Mutating a minibinder against citrate lyase holo-[acyl-carrier protein] synthase

The target is citrate lyase holo-[acyl-carrier protein] synthase from Propionivibrio.

Target sequence: MNSLLDAREQRQAALLDVLRDGPEALVFVSLNIAGRDKWPDGAEAMFAWALRQTLAACAQSSPAVLAHDALGSYAIVFGTAAPELKRRMVSIESAEAAARLVDLDVYDASGIQIGRQELGLAPRTCLLCAEPAVDCMRAKRHPVEEVIARTHELLSNFRA

Starting binder: QSFSDLERKRIIYRILKKLIKEGLKEEIKKLIEKFIFKYFENYSFDFSYYFTDDILELLKEIA

Co-folded model of the target and the binder:
């Protein structure tokens, strides 16, 4: 059974459900954890930090959804002005090295994802080197065990 | 008429689950490459290694 793929599908359904409330934009708050253990030590603190930053940037006191599934915790936060919101989310994702594990995905009122490329922003860098993460993924430049080890290192070094 | 990115991702995940259940390795690879490189700019790192782990686990269960 692919419980991780079920969780990924259900996360999209949760976003679609929230869009029925008619927000101008949404932020999907989650962590990018490599490996089978999706909630290792440090994940809760990093997620809480990411959620606090997102709530503040969106002027919200609480998320619309806060949940935990096979991929770990996630939250959905109402926002406005999707392109500008994305710029703010990129700033949070770039706040420190460990924030690289934080994914703050922005969707507009129609469920279209607003990306860095659309805004002319640089792509995210690899966890292990200075190259774009997409290039390292395509080239399979780093063994998965090194990616997992780096993920745990970033979690252990994170200070809220 | 046109699908949102959320609707497209749900469809992609459903197709991927079916391909994994049927053991269609080359089709799985094609979908991951198209899905990762064309749709999800930021998932490139986690999503790729994640699906690699999922595929390996599935293959162990089937073998």
């Amino acid at each position: 059974m692919n419980s991780l793929l079920d969780a990924r599908e259900q996360r999209q359904a949760a976003l679609l459900d929230v869009l029925r409330d008619g927000p101008e934009a949404l932020v999907f708050v989650s962590l990018n954890i490599a490996g089978r253990d999706k909630w290792p030590d440090g994940a809760e603190a990093m997620f809480a930090w990411a959620l606090r930053q997102t709530l503040a940037a969106c002027a919200q006191s609480s998320p619309a959804v806060l949940a935990h599934d096979a991929l770990g915790s996630y939250a959905i936060v109402f926002g406005t002005a999707a392109p500008e919101l994305k710029r703010r989310m990129v700033s949070i994702e770039s706040a420190e090295a460990a924030a690289r594990l934080v994914d703050l995905d922005v969707y507009d009122a129609s469920g279209i994802q607003i990306g860095r490329q659309e805004l002319g922003l640089a792509p995210r860098t690899c966890l292990l080197c200075a190259e774009p993460a997409v290039d390292c993924m395509r080239a399979k430049r780093h063994p998965v065990e090194e990616v997992i080890a780096r993920t745990h290192e970033l979690l252990s070094n994170f200070r809220a | 008429q046109s699908f949102s990115d959320l609707e497209r991702k749900r469809i992609i995940y459903r197709i991927l689950k079916k391909l994994i259940k049927e053991g269609l390795k080359e089709e799985i690879k094609k979908l991951i490459e198209k899905f990762i490189f064309k749709y999800f700019e930021n998932y490139s790192f986690d999503f790729s290694y994640y699906f690699t782990d999922d595929i390996l686990e599935l293959l162990k269960e089937i073998a």

Every structure and outcome here is a computed prediction, not a measurement.

Q: Is Y50F predicted to give a stronger binder, a weaker binder or no change?

A: Essentially no change. Tyr50, in the binder's third helix, rests against target Leu4, while Phe50 finds no steady partner. The hydroxyl and that contact appear dispensable, and the starting binder remains the parent sequence.

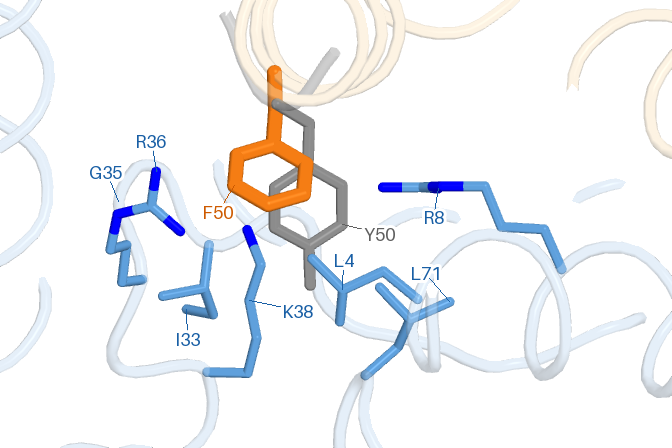
Y50F near target Leu4, Arg8 and Ile33, with the old side chain gray, the new one orange and target residues blue. Here and below, any dashes link polar atoms that lie close in one sampled model; the text goes by what most predictions agree on, which may be fewer bonds.

Q: Does the D46G variant lose predicted affinity?

A: Yes, so it is dropped. Asp46, in the third helix, forms a salt bridge with target Arg8, whereas Gly46 offers only a backbone hydrogen bond to target Asn32. The binder shifts, gaining some contacts but losing hydrogen bonds to the backbone of target Gly111 and Arg116. Removing the charge and loosening the helix may both contribute.

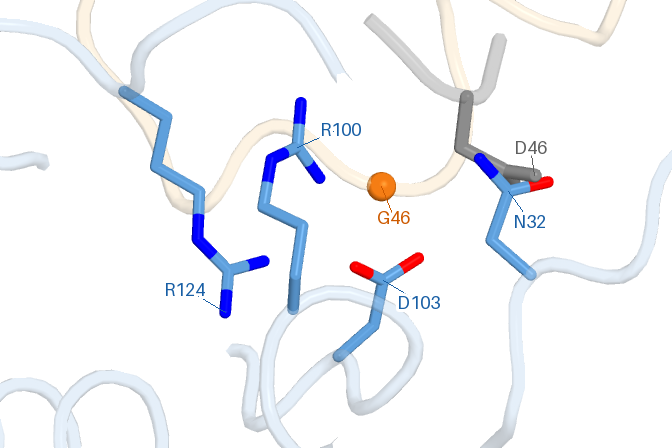
D46G near target Asn32, Arg100 and Asp103, with the old binder overlaid on the new pose.

Q: Are R10N, D46E and Y50W together likely to make the binder stickier?

A: No, it is predicted to be far less sticky. In the parent sequence, first-helix Arg10 lies against target Gln12 and Ala13, Asp46 pairs with target Arg8, and Tyr50 meets target Leu4. The variant cannot be placed reliably, so its contacts cannot show which mutation does the harm.

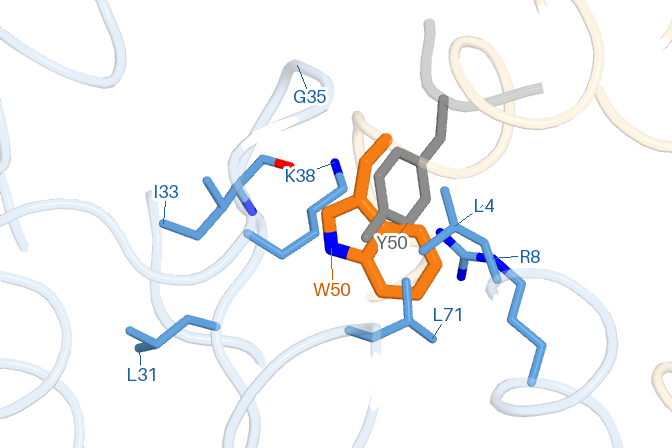
Y50W near target Leu4, Arg8 and Ile33, with the variant overlaid on the parent's pose.

Q: Do E41G and Y49E leave predicted affinity intact?

A: No, it drops. Second-helix Glu41 touches target Gly115 and Arg116, hydrogen bonding to the latter's backbone, while Gly41 only grazes target Val134. Third-helix Tyr49 covers target Val144 and Val147 and bonds to the His142 backbone, but Glu49 holds nothing steadily. Either loss could matter.

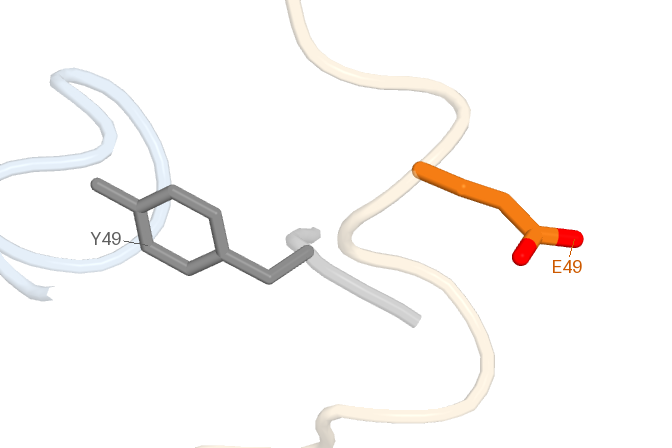
Y49E, with the old binder overlaid on the new pose and no target residue near enough to draw.

Q: True or false: S4P, E7K and L16M are expected to favor binding.

A: False; they are predicted to disfavor it strongly. In the first helix, Lys7 and Met16 keep their predecessors' contacts with target Leu16 and Leu5, respectively. Just before that helix, Pro4 loses Ser4's contact with target Gly111. The pose shifts, and binder Asp5 loses its hydrogen bonds to target Gly111 and Gln113, suggesting that this end of the binder needs precise placement.

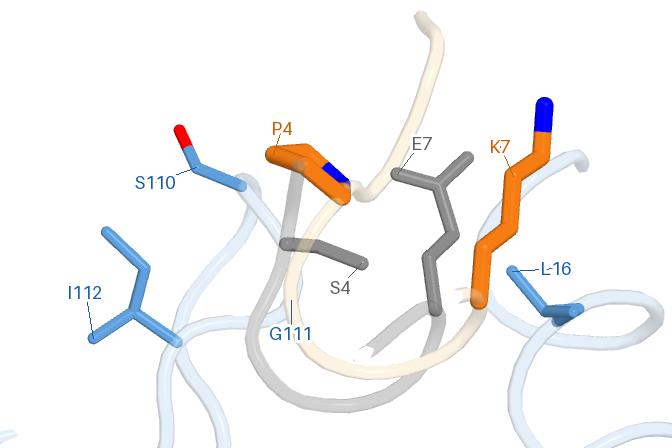
S4P and E7K near target Leu16, Ser110, Gly111 and Ile112.

Q: Do E7V, R14K, F45N and F47M improve predicted recognition of the target?

A: No, it worsens sharply. The parent's Glu7 touches target Leu16, Arg14 pairs with target Glu9, and Phe45 and Phe47 lean on target Val147 and Arg8. No dependable arrangement emerges for the variant, leaving the cause unresolved.

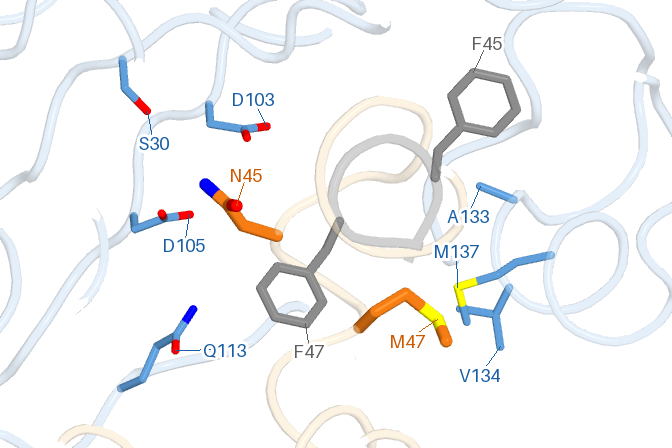
F45N and F47M near target Asp103, Asp105 and Met137, with the variant overlaid on the parent's pose.

Q: Do D5S, R10W, E41H and D54I give a stronger, weaker or unchanged binder?

A: A much weaker one is predicted. Third-helix Asp54 has no steady partner, but Asp5 grips the target's Gly111 to Gln113 loop, and Arg10 and Glu41 also sit at the interface. The variant's placement is too uncertain to separate the four effects.

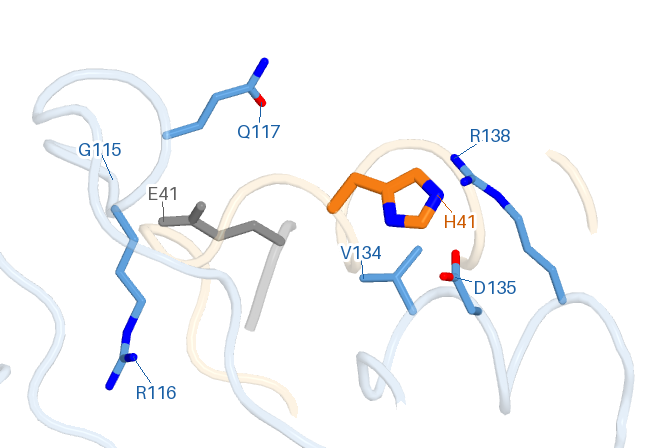
E41H near target Gly115, Arg116 and Arg138, with the variant overlaid on the parent's pose.

Q: Does the variant with L6V, N42E and Y49E lose affinity?

A: No, predicted affinity is about the same, and the parent sequence stays. First-helix Val6 keeps Leu6's contacts with target Leu15, Leu16, Tyr107 and Gly111 and adds Gln12, so a smaller hydrophobic residue seems to fit. As the pose shifts, Glu42 loses Asn42's hydrogen bond to target Asp103, while Glu49 trades Tyr49's contacts for a salt bridge with target Arg8. Gains and losses may cancel.

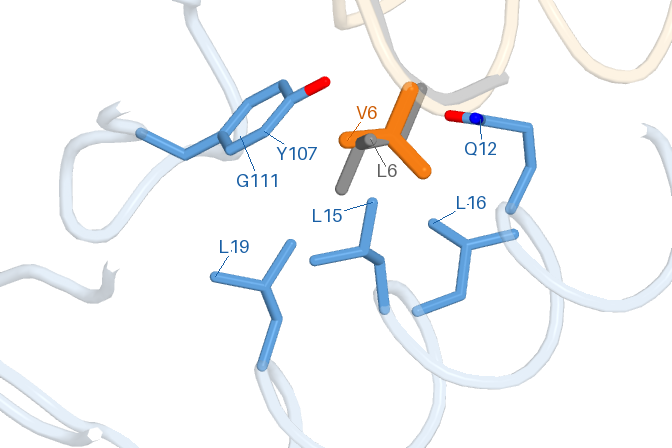
L6V among target Gln12, Leu15, Leu16 and Tyr107.

Q: Are D5I and I20H likely to make the binder stickier?

A: No, it is expected to be far less sticky, and its position becomes uncertain. First-helix Ile20 only brushes target Leu5, whereas Asp5 hydrogen bonds to the backbone of target Gly111 and Gln113. Isoleucine's side chain cannot form such bonds, a plausible cause, though I20H may share the blame.

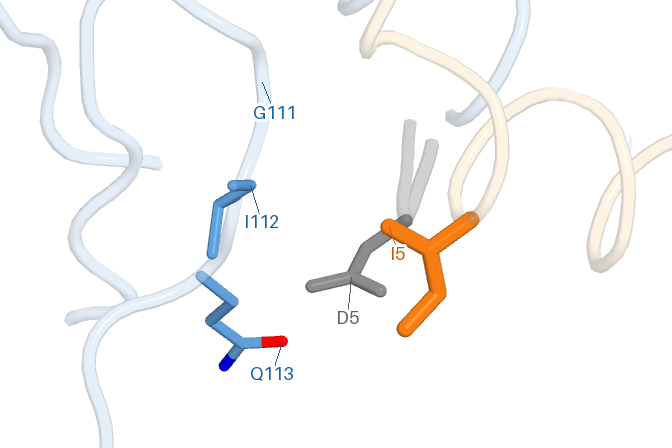
D5I beside target Gly111, Ile112 and Gln113.

Q: Do F37Y, E41Y, S48N and Y50H leave affinity intact?

A: No, predicted affinity falls steeply. In the parent's second and third helices, these positions touch target Arg138, Arg116, Met137 and Leu4, respectively. The variant yields no trustworthy complex, so contacts cannot explain the fall.

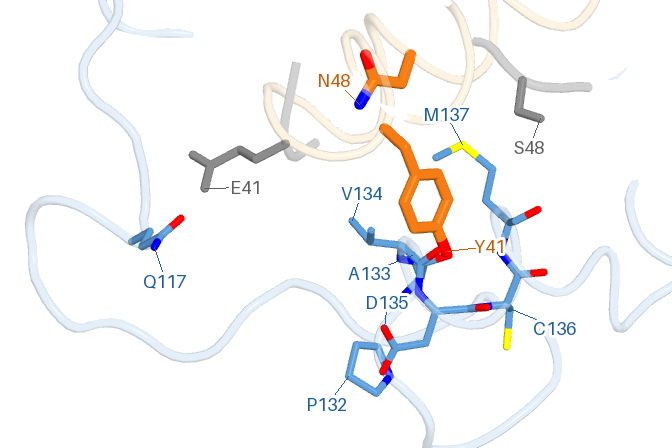
E41Y and S48N near target Val134 and Met137, with the variant overlaid on the parent's pose.

Q: True or false: L6V, F45D, Y49E and Y50F are expected to favor binding.

A: True, and this variant becomes the parent sequence. Val6 again fills Leu6's site. In the loop before the third helix, Phe45's contact with target Val147 gives way to an Asp45 salt bridge with target Lys38 and a hydrogen bond to the Gly35 backbone. In the shifted pose, Glu49 gives up Tyr49's contacts, and position 50 moves from target Leu4 to Leu5. The other three mutations have appeared in neutral variants, which points to F45D without isolating it.

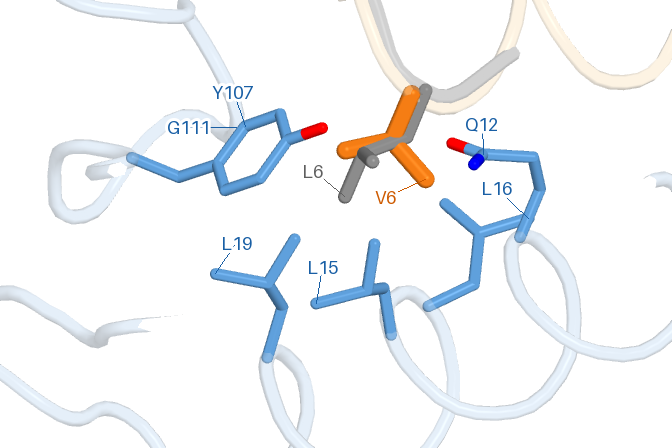
L6V beside target Leu15, Leu16, Tyr107 and Gly111.

Q: Do V6S, Y43V and F50Y improve predicted recognition?

A: No, it becomes far worse. Ser6 hydrogen bonds to target Gln12 but loses Val6's contacts with target Leu15, Tyr107 and Gly111; a small polar residue probably suits this greasy patch poorly. The pose also shifts: second-helix Val43 touches target Gln113 instead of Tyr43's partners Asn32, Met137 and Val147, and Tyr50 loses target Leu5. All three may contribute.

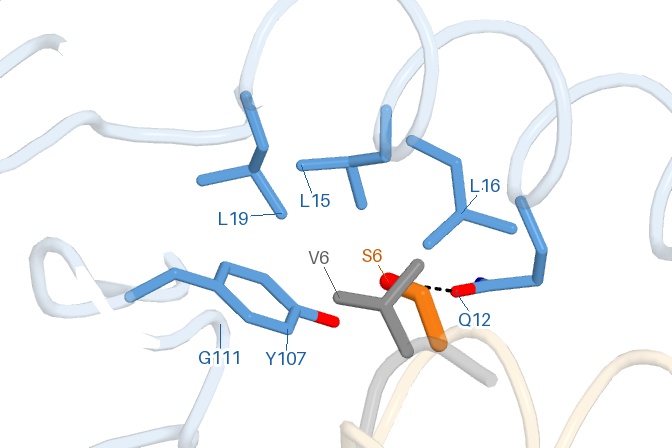
V6S near target Gln12, Leu15, Leu16 and Tyr107.

Q: Do Y39I and F51L give a stronger, weaker or unchanged binder?

A: A weaker one is predicted. Second-helix Tyr39 skims target Gln113, third-helix Phe51 skims target Met137 and Lys140, and neither replacement holds a contact. The binder moves and its Ile36 leaves target Met137, but these small changes do not clearly explain the result.

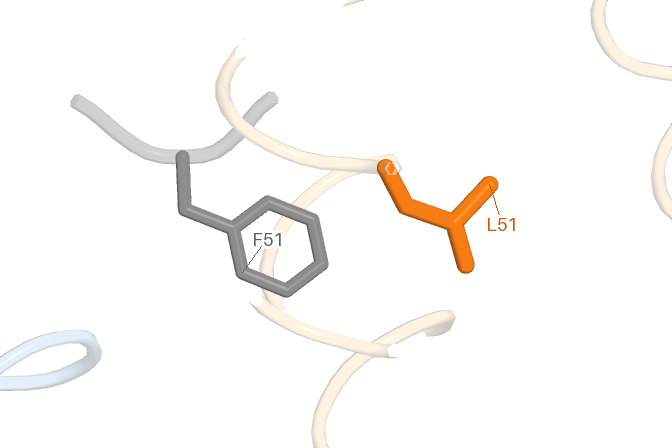
F51L, with the old binder overlaid on the new pose and no target residue within drawing range.

Q: Does the variant with F47S, F51L and D53E lose predicted affinity?

A: No, it gains affinity and becomes the parent sequence. All three positions lie in the third helix and previously touched the target lightly at most. In a new pose, Ser47's backbone hydrogen bonds to target Arg8 and Asp103, Leu51 rests against Arg8, and Glu53 grazes target Val144. Shedding two bulky rings may let the helix settle closer. F51L also appears in the preceding, weaker variant, so context seems to matter.

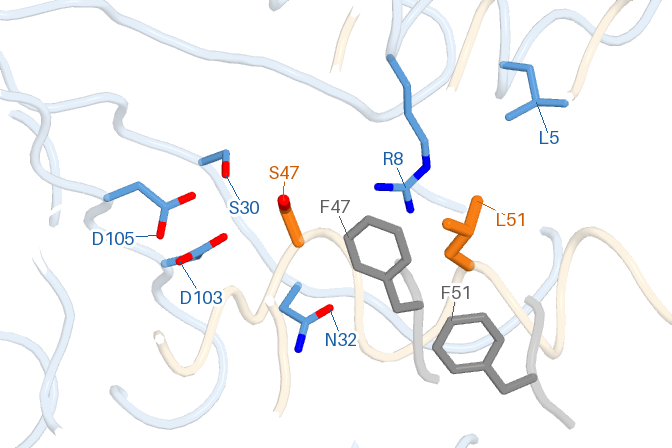
F47S and F51L near target Arg8, Asn32 and Asp103, with the old binder overlaid on the new pose.

Q: Is L58D likely to make the binder stickier?

A: Yes, it is predicted to be stickier and is carried forward. Late in the third helix, Leu58 touches target Asn2. Asp58 instead meets target Ser3 and Leu4 and hydrogen bonds to the backbone of Leu4 and Leu5. These two begin a target helix, so the carboxylate probably caps exposed backbone NH groups, which leucine cannot do. Binder Ile55 also gains contact with target Leu5.

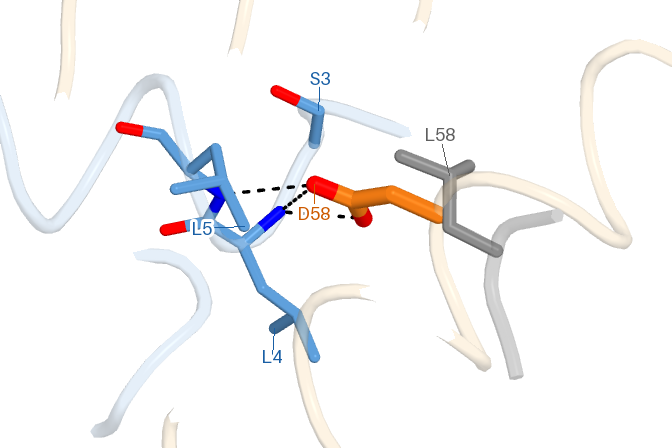
L58D beside target Ser3, Leu4 and Leu5, with the old binder overlaid on the new pose.

Q: Do R14K, Y43K and I55V leave predicted affinity unchanged?

A: No, it increases, and all three are kept. Lys43 retains Tyr43's contact with target Gln113 and adds a hydrogen bond to its backbone. Lys14 still touches target Glu9 but loses Arg14's salt bridge, and Val55 keeps Ile55's contact with target Leu5. Binder Ser44 and Asp46 also gain hydrogen bonds to target Arg116 and Asn32. The added bonds may explain the gain, though no mutation is isolated.

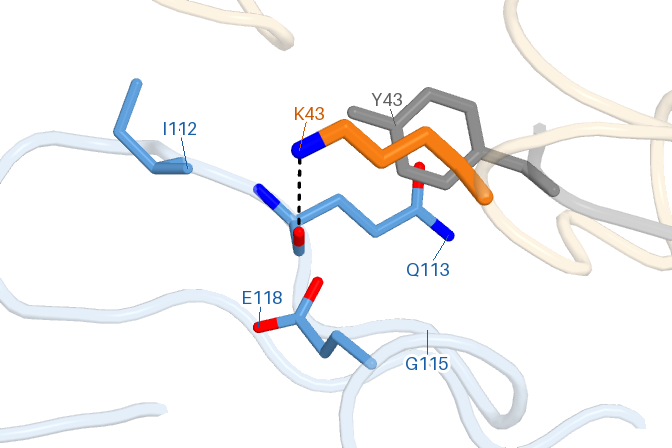
Y43K near target Gln113, Gly115 and Glu118.

Q: True or false: L19Y and E57I are expected to favor binding.

A: True, and both are kept. First-helix position 19 has no steady partner before or after. Third-helix Ile57 keeps Glu57's contacts with target Leu4 and Arg36 but gives up the Arg36 salt bridge, which binder Glu61 takes over. Binder Lys43 also pairs with target Glu118. Isoleucine may suit Leu4 better, but L19Y could contribute indirectly.

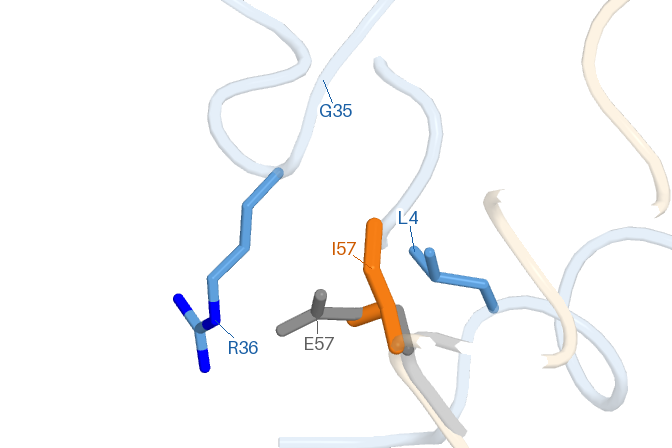
E57I near target Leu4, Gly35 and Arg36.

This last variant is the best overall, with a confidently modelled interface and far better predicted binding than the start.

Final binder: QSFSDVERKRIIYKILKKYIKEGLKEEIKKLIEKFIFKYFENKSDDSSEFLTEDVLIDLKEIA

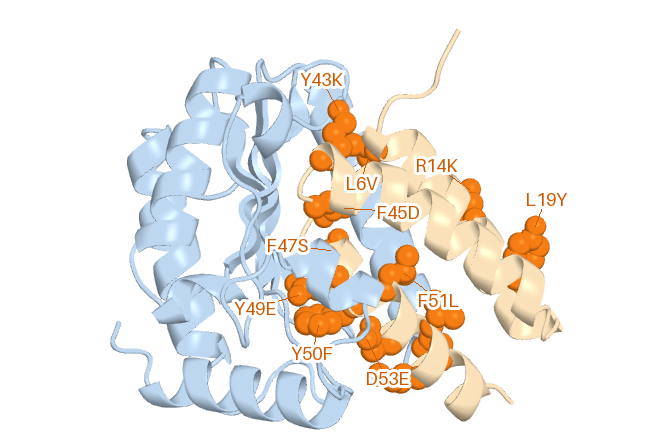
The final complex, with the target pale blue, the binder pale orange and side chains that differ from the start as orange spheres.

Q: What does this target want from a binder?

A: The predictions favor a first helix anchored by Asp5 at the target's Gly111 to Gln113 loop, with valine or leucine at position 6 against target Leu15, Leu16 and Tyr107. Binder Tyr13 and Lys17 supply aromatic packing and positive charge along the target's first helix. In the binder's second helix, hydrophobic Ile36 and Phe40 cover target Met137, Glu41 pairs with target Arg138, and Lys43 reaches target Gln113 and Glu118.

In the third helix, the clearest predicted preferences, each isolated by a single mutation, are aspartate over glycine at 46 and aspartate over leucine at 58. The best design also has Ser47 and Leu51 beside target Arg8, hydrophobic residues at 50, 55 and 57, and acids at 49, 54 and 61 facing target arginines. More acid near 45 and 46 deserves caution, since both already approach target Asp103.

The predictions also argue against proline at binder position 4, serine at 6, and replacing Asp5, Arg10 or Glu41, though each of these warnings rests on variants with several mutations.